Engineer: A loop valine, flanked by binder phenylalanines, marks our site on a polyketide cyclase/dehydrase from Actinomycetes.

The target is: MFADYLSQEQTIAAAISTTIDIQASPHAVWDVLTDFAAYRDWNPFMNRIEGVPEVGTKLVVHMSPPGGRGMTFKPTVLAATPGRELRWLGTLGVRGLFDGEHSFVLTANADGTTHLSHCERFTGVLVALFKSTLNNSHAGFEAFNSALKQRVETAHLPR

The starting minibinder is: GYDLDDPEDLREYKKEMIRKFIKAAEESGDNPYKFVAYFIGLPGPLPFPDDDVSKEEKKRIKKEALEFFRRELKKLENGEDLEFNLEPQ

Modelled complex:
Amino acid sequence: MFADYLSQEQTIAAAISTTIDIQASPHAVWDVLTDFAAYRDWNPFMNRIEGVPEVGTKLVVHMSPPGGRGMTFKPTVLAATPGRELRWLGTLGVRGLFDGEHSFVLTANADGTTHLSHCERFTGVLVALFKSTLNNSHAGFEAFNSALKQRVETAHLPR
Amino acid sequence: GYDLDDPEDLREYKKEMIRKFIKAAEESGDNPYKFVAYFIGLPGPLPFPDDDVSKEEKKRIKKEALEFFRRELKKLENGEDLEFNLEPQ
């Protein structure tokens, strides 16, 4: 009986974890992060996001990682708390086959600036076929972070 | 065609898609990327695997994928629901 128990294992098969400090409040960072229509103007990693940052909605995410092929994903928003957290889950096929959980967590520093944690966790049966390729996507996350920082820190004079 | 707003049709659609995935994996021979290529037609390609993956690891992953698909098909047959994000070719 219990031999057929399905594992709900949260074991990470691959992960990307990056951080950056941004000299602006968490809500200022949030406003740029969720202004999806403007992404093409500043974001070197995600060309465009279509949809709304609301729990349960689907987004259409257009990615162009450095040195990689352009990709389109349709993740579901898991969390969208203004100034705190944007999180989504992309599932290829059936949940458990190839899943990517993308997160942006914003924390206020003591001086009122923002610490961003920008991560993705990959789980599923097929992830091992792509582990080194997914780990090599770290540069795209760093480029995203730097561009976001630059955009937010100059946002009071946007053009 | 299926009426995907009808819960019974949606479940039958999910079963049909899993059976197609099983068939693609069984027909992939020693090349698991053939059935992965089936998945990546939409919403776009996954990052392609490097040639670093050994032949033995490819065989293991194919076996695990088949076992996974068969378990998910059995769940649907037993009346459980599954989270799907399937893109037709």
């Amino acid at each position: 009986m219990f031999a057929d128990y399905l594992s709900q294992e949260q074991t990470i098969a691959a992960a990307i974890s990056t951080t950056i400090d941004i000299q602006a409040s968490p809500h200022a960072v949030w406003d740029v992060l969720t202004d999806f229509a403007a992404y093409r103007d500043w974001n070197p990693f995600m060309n465009r996001i279509e949809g709304v940052p609301e729990v349960g909605t689907k987004l259409v995410v257009h990615m162009s990682p450095p040195g990689g092929r352009g990709m389109t994903f349709k993740p579901t928003v898991l969390a969208a708390t203004p100034g705190r957290e944007l999180r989504w889950l992309g599932t290829l096929g059936v949940r458990g086959l190839f899943d990517g959980e993308h997160s942006f967590v914003l924390t206020a520093n003591a001086d009122g600036t923002t610490h961003l944690s920008h991560c993705e966790r990959f789980t599923g049966v097929l992830v091992a076929l792509f582990k080194s390729t997914l780990n090599n996507s770290h540069a795209g996350f760093e480029a995203f972070n730097s561009a976001l920082k630059q955009r937010v820190e100059t946002a009071h004079l946007p053009r | 065609g299926y009426d995907l707003d009808d819960p019974e049709d949606l479940r039958e659609y999910k079963k049909e898609m899993i059976r197609k995935f099983i068939k693609a994996a069984e027909e992939s021979g020693d090349n698991p990327y053939k059935f992965v290529a089936y998945f990546i037609g939409l919403p776009g390609p996954l990052p392609f695997p490097d040639d670093d993956v050994s032949k033995e690891e490819k065989k293991r992953i194919k076996k695990e994928a088949l076992e996974f698909f068969r378990r998910e098909l059995k769940k649907l047959e037993n009346g459980e629901d599954l989270e799907f994000n399937l893109e037709p070719q």

Analyst: That is target Val94. Its loop and a target helix carrying Leu126, Leu129 and Phe130 form a largely hydrophobic surface. All structures and binding changes here are computed, and none is confirmed by measurement. Each step is compared with the baseline, the best design so far.

Engineer: Say we put p.Phe48Val into the binder. Gain, loss, or no real change in binding?

Analyst: A large predicted loss. Binder loop residue Phe48 only grazes target Phe130, yet the variant has no reliable placement. The ring may support its own loop. We keep Phe48.

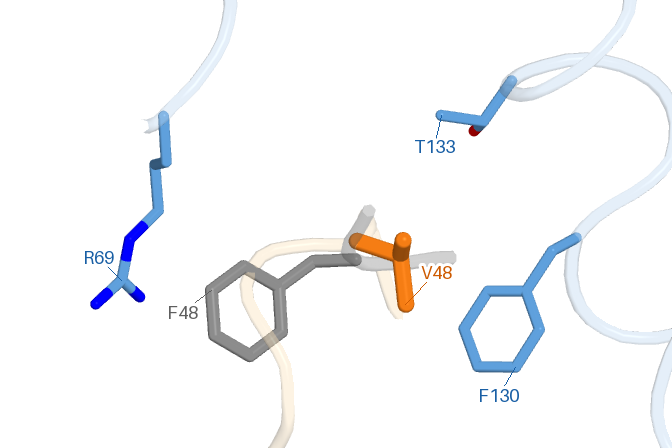
The p.Phe48Val mutation overlaid on the earlier pose, with the old side chain gray, the new orange, and target Arg69, Phe130 and Thr133 blue. These views use one predicted model apiece and draw its polar contacts as dashes; the description keeps to bonds found in a majority of the models.

Engineer: Pick the word for binding with p.Phe39Met: stronger or weaker?

Analyst: Much weaker, as predicted here. Phe39, in binder helix 2, rests against target Leu97. With flexible methionine no convincing complex emerges, so this baseline may depend on the ring, which stays.

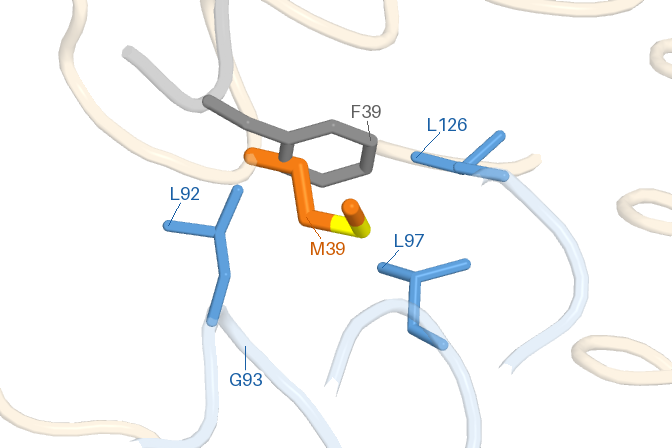
The p.Phe39Met mutation overlaid on the earlier pose, near target Leu92, Leu97 and Leu126.

Engineer: Would p.Pro49Glu with p.Glu83Asp bind better or worse than the baseline?

Analyst: Far worse in the prediction, with no dependable pose. Binder Pro49 brushes target Leu129, Phe130 and Thr133, while binder Glu83 forms a salt bridge and backbone hydrogen bond with target Arg95. Either loop mutation could be responsible, and neither is kept.

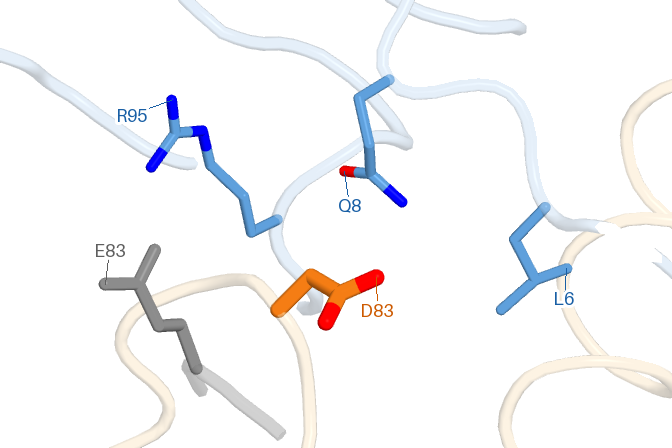
The p.Glu83Asp mutation overlaid on the earlier pose, near target Arg95.

Engineer: Does the p.Asp50Phe variant hold the target as well as before?

Analyst: No, its predicted hold is far poorer, and its placement uncertain. Binder loop residue Asp50 hydrogen-bonds to target Ser132, which a phenyl ring cannot do. Asp50 stays.

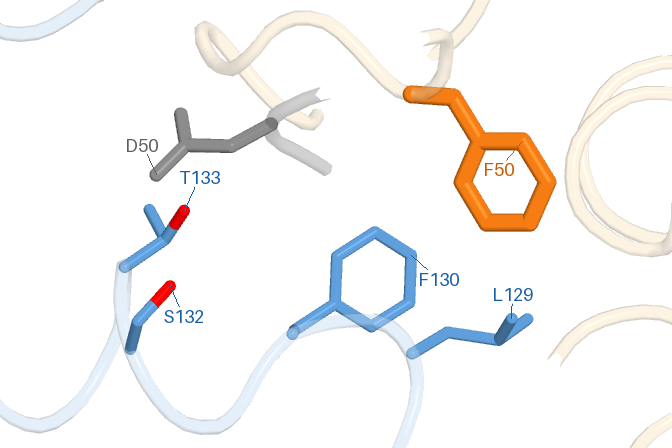
The p.Asp50Phe mutation overlaid on the earlier pose, near target Phe130 and Ser132.

Engineer: Suppose we introduce p.Val36Met. Gain, loss, or little change?

Analyst: A large computed loss. Val36, in binder helix 2, sits against target Phe130. The variant has no trustworthy pose, perhaps because the longer side chain crowds that spot. Valine stays.

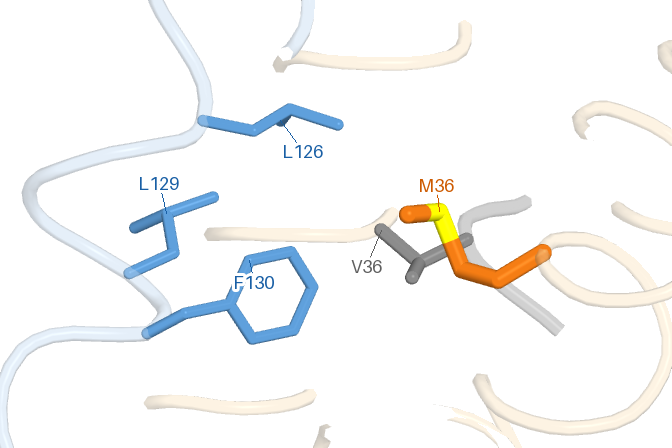
The p.Val36Met mutation beside target Leu126, Leu129 and Phe130.

Engineer: Stronger or weaker with p.Phe39Tyr?

Analyst: Predicted binding is much weaker, with no settled placement. Binder Phe39 meets target Leu97, where burying an added hydroxyl could be costly. We drop it.

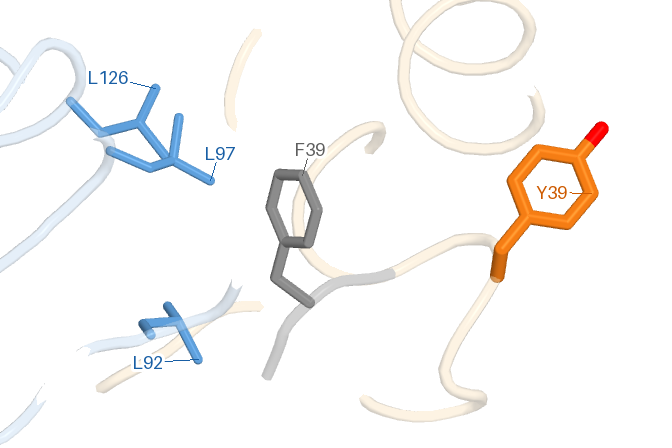
The p.Phe39Tyr mutation overlaid on the earlier pose, near target Leu92, Leu97 and Leu126.

Engineer: Would p.Pro43Tyr plus p.Pro47Asn bind better or worse?

Analyst: Far worse, by prediction. Binder Pro43 lies against target Thr72, and binder Pro47 skims target Met71 and Phe130. The variant cannot be placed reliably, possibly because losing both prolines loosens their loop. Both prolines remain.

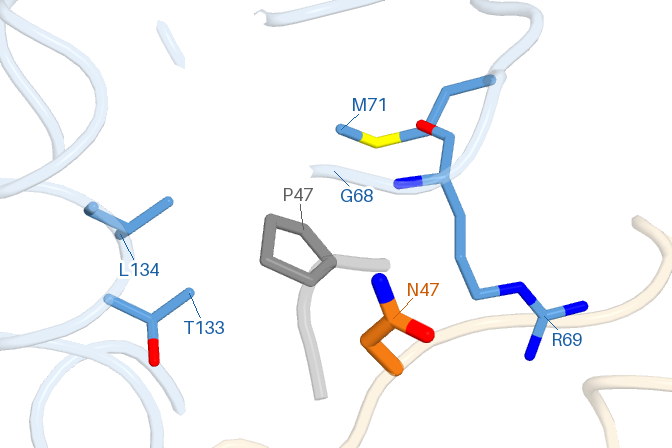
The p.Pro47Asn mutation overlaid on the earlier pose, near target Arg69, Met71 and Thr133.

Engineer: With p.Ser28Ala and p.Asp50Asn, does the binder hold on as well?

Analyst: No, it is expected to hold less well, and its pose is uncertain. Ser28, in binder helix 1, has no lasting target contact. Asparagine could in principle preserve binder Asp50's hydrogen bond to target Ser132, so the contacts leave this unexplained. Neither mutation is kept.

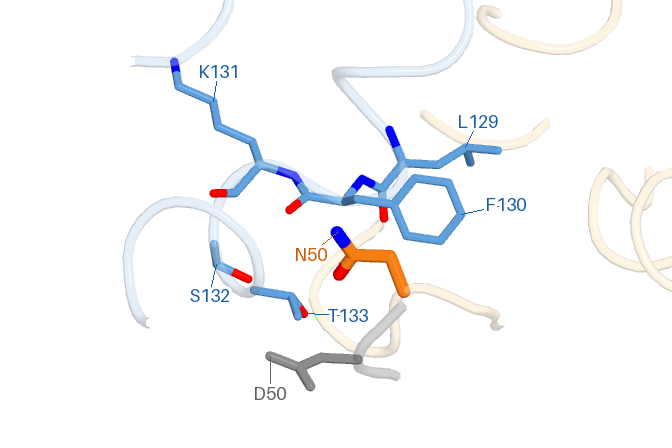
The p.Asp50Asn mutation overlaid on the earlier pose, near target Lys131 and Ser132.

Engineer: Say we make p.Phe84Met. Gain, loss, or no real change?

Analyst: A predicted gain. Methionine in this binder loop meets target Val94 as phenylalanine does, and Phe21 in binder helix 1 now reaches that valine too. A slimmer, flexible side chain may leave room for both. This becomes the baseline.

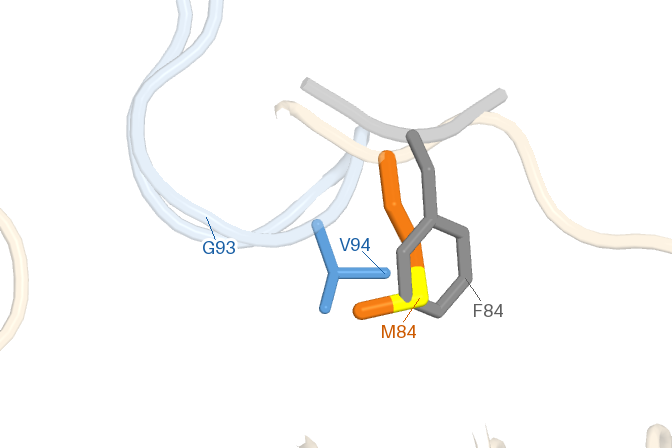
The p.Phe84Met mutation beside target Gly93 and Val94.

Engineer: Which word fits p.Phe21Tyr, stronger or weaker?

Analyst: Stronger, as modelled. Either ring at binder position 21 leans on target Val94, and no new target hydrogen bond appears, so the contacts do not reveal why the hydroxyl helps. Tyr21 joins Met84 in the baseline.

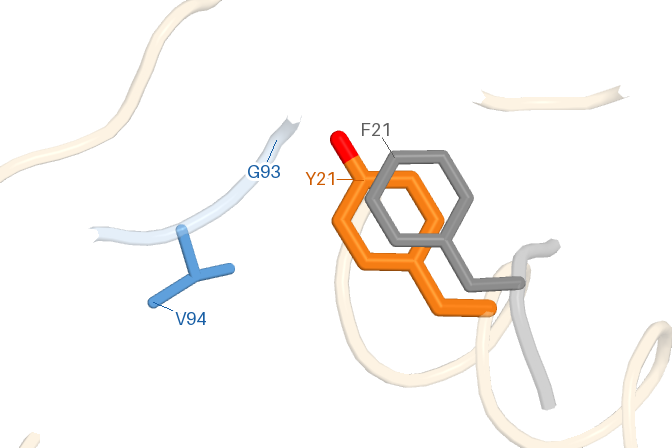
The p.Phe21Tyr mutation beside target Gly93 and Val94.

Engineer: Would p.Glu64Arg with p.Met84Gln bind better or worse than that?

Analyst: Far worse in the prediction, with no credible pose. Glu64, in binder helix 3, lightly touches target Gln10 and Val125, while binder Met84 covers target Val94. Polar glutamine may suit that valine poorly, but the charge reversal could also matter. We keep neither.

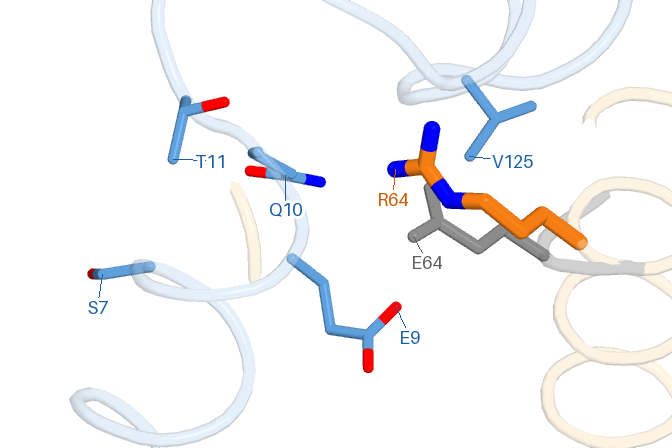
The p.Glu64Arg mutation beside target Glu9, Gln10 and Val125.

Engineer: Does p.Pro45Gly hold on as well as the baseline?

Analyst: Yes, about as well, by prediction. The binder loop loses a faint touch on target Arg69. Binder Leu46 and Pro47 gain contacts with target Phe130 and Met71 respectively, and binder Phe48 gains a backbone hydrogen bond to target Thr133. Glycine's flexibility may offset these additions. Pro45 stays.

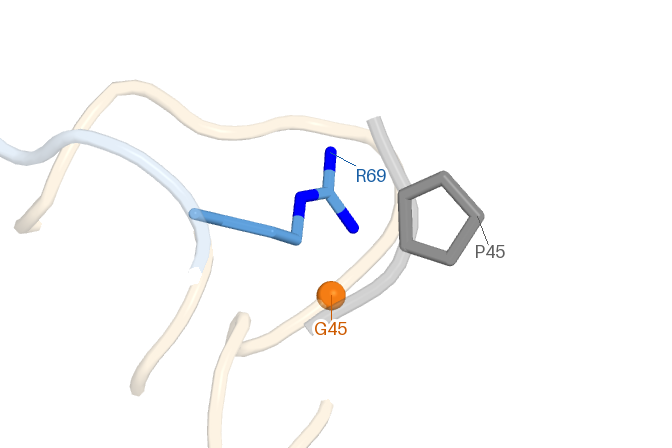
The p.Pro45Gly mutation beside target Arg69.

Engineer: Suppose we combine p.Arg60Glu and p.Glu83Asp. Gain, loss, or neither?

Analyst: No real predicted change. Position 60, in binder helix 3, has no stable target contact either way. Binder Asp83, though shorter, retains the backbone hydrogen bond, packing and salt bridge with target Arg95, and binder Glu87 adds packing against target Lys74. The baseline stands.

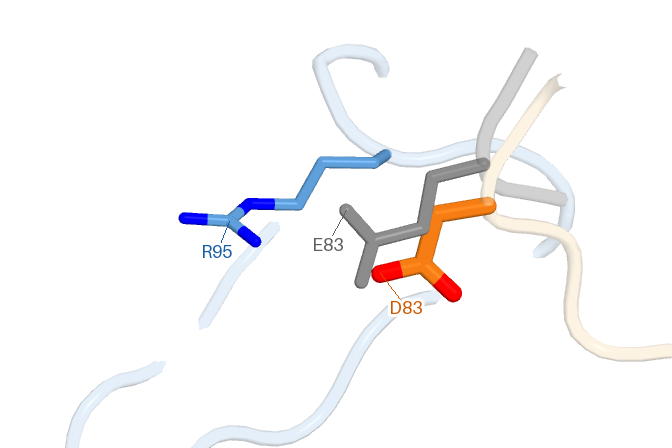
The p.Glu83Asp mutation beside target Arg95.

Engineer: Stronger or weaker with p.Phe68Leu and p.Met84Leu?

Analyst: Much weaker, as computed. In binder helix 3, Phe68 spans target Val94, Gly96, Leu97 and Val125, whereas leucine misses Val125. Binder Leu84 still meets target Val94, but binder Tyr21 loses it. Hydrogen bonds from binder Tyr33 and Asp52 to the target helix also vanish, although binder Asp50 gains contacts there. The interface seems to shift, and neither mutation can be blamed alone. Both are dropped.

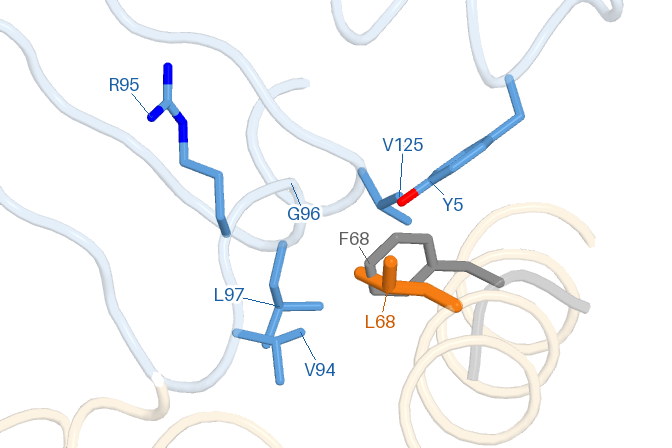
The p.Phe68Leu mutation beside target Val94, Gly96, Leu97 and Val125.

Engineer: Would p.Phe39Met together with p.Ile40Met bind better or worse?

Analyst: Better, the prediction says. In binder helix 2, Met39 keeps the ring's contacts with target Leu92 and Leu97, while position 40 trades target Phe130 for light touches on target Met71 and Leu92. Binder Phe48 now settles against target Phe130, and binder Glu72 against target Val94. Both mutations enter the baseline. Since p.Phe39Met alone fares badly in the starting design, its effect seems to depend on Met40, the changes at 21 and 84, or both.

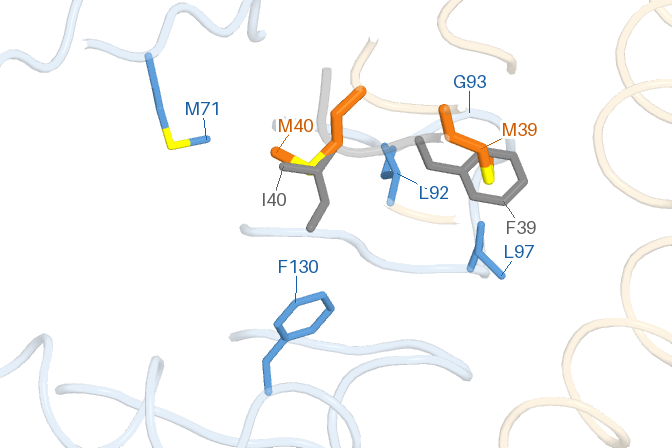
The p.Phe39Met and p.Ile40Met mutations beside target Met71, Leu92, Leu97 and Phe130.

Engineer: Does p.Asn85Asp hold the target as well as before?

Analyst: Yes, the predicted hold is about equal. This binder loop residue loses its hydrogen bond to the backbone of target Thr91 but keeps its packing and backbone pairing with target Gly93. The lost bond therefore looks dispensable, though Asn85 stays.

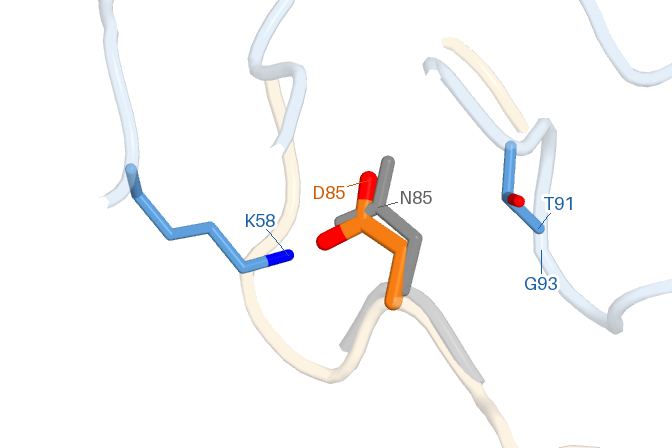
The p.Asn85Asp mutation beside target Lys58, Thr91 and Gly93.

Engineer: Say we introduce p.Pro45Thr with p.Glu83Asp. Gain, loss, or no real change?

Analyst: No real change is predicted. Neither residue at binder position 45 steadily engages the target, and binder Asp83 preserves the interactions with target Arg95. Binder Leu46 replaces Phe48 against target Phe130, possibly an even trade. The baseline is unchanged.

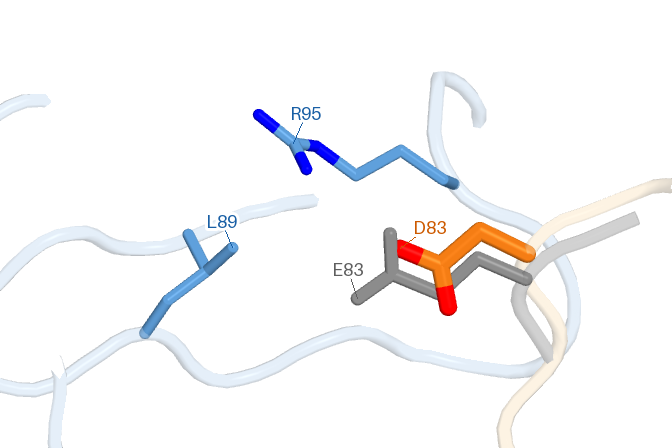
The p.Glu83Asp mutation beside target Leu89 and Arg95.

Engineer: Pick the word for p.Val53Leu plus p.Phe68Ile: stronger or weaker?

Analyst: Weaker, as modelled. Binder loop residue Leu53 reaches target Ala128 as well as Leu129, but binder Ile68 loses target Val94. Binder Tyr21 leaves target Gly93 and Val94, and binder Tyr33 leaves target Phe130. New packing of binder Met40 and Glu64 against target Leu92 and Val125, respectively, apparently cannot compensate. Losing the broad ring is a plausible cause, though not an isolated one. Neither mutation is kept.

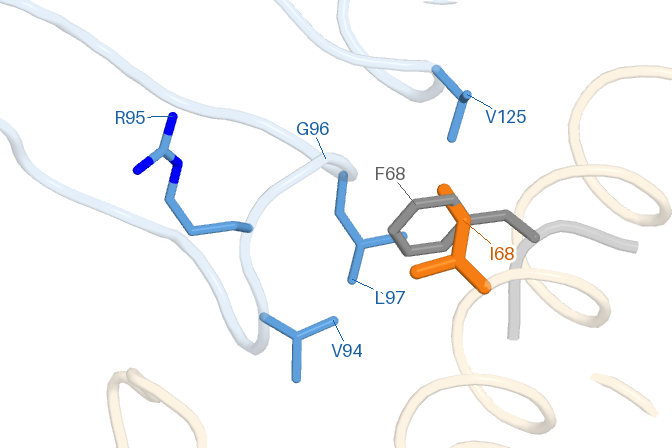
The p.Phe68Ile mutation beside target Val94, Gly96, Leu97 and Val125.

Engineer: Which design ranks highest overall?

Analyst: The one carrying p.Phe21Tyr, p.Phe39Met, p.Ile40Met and p.Phe84Met, which is predicted to bind far better than the start.

Its sequence is: GYDLDDPEDLREYKKEMIRKYIKAAEESGDNPYKFVAYMMGLPGPLPFPDDDVSKEEKKRIKKEALEFFRRELKKLENGEDLEMNLEPQ

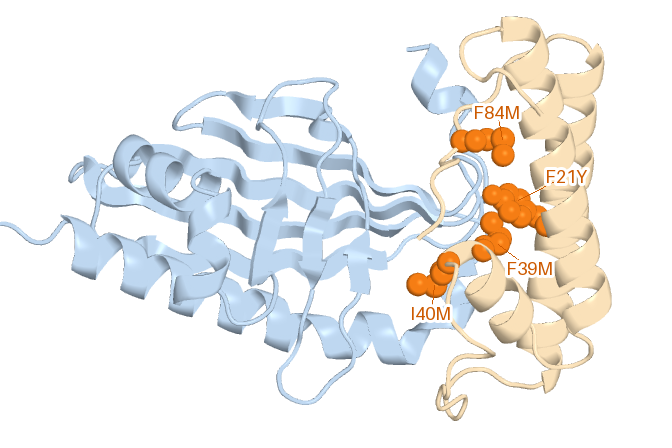
The whole final complex, with the target pale blue, the binder pale orange, and side chains that differ from the start as orange spheres.

Engineer: What does this target want from a binder?

Analyst: The predictions favor a hydrophobic cradle around target Val94 and Leu97. On the binder, that means tyrosine at 21, flexible methionine at 84, probably a broad ring at 68, and methionines at 39 and 40 taken together. Against target Leu129 and Phe130, they favor compact Val36 and aromatic Phe48, alongside binder Tyr33 and Ile61.

At the polar edge, the modelled binder sets an acidic residue at 83, apparently of either length, against target Arg95, and Glu87 against target Lys74. Asparagine or aspartate at binder position 85 supplies backbone pairing with target Gly93.

The predictions argue against Met36, Tyr39, Val48 or Phe50 in the binder, at least in the starting background. Paired mutations also suggest caution about removing prolines 43, 47 and 49, shrinking Phe68 or making position 84 polar. Extra contacts alone do not assure better predicted binding, so judge each side chain together with its neighbors.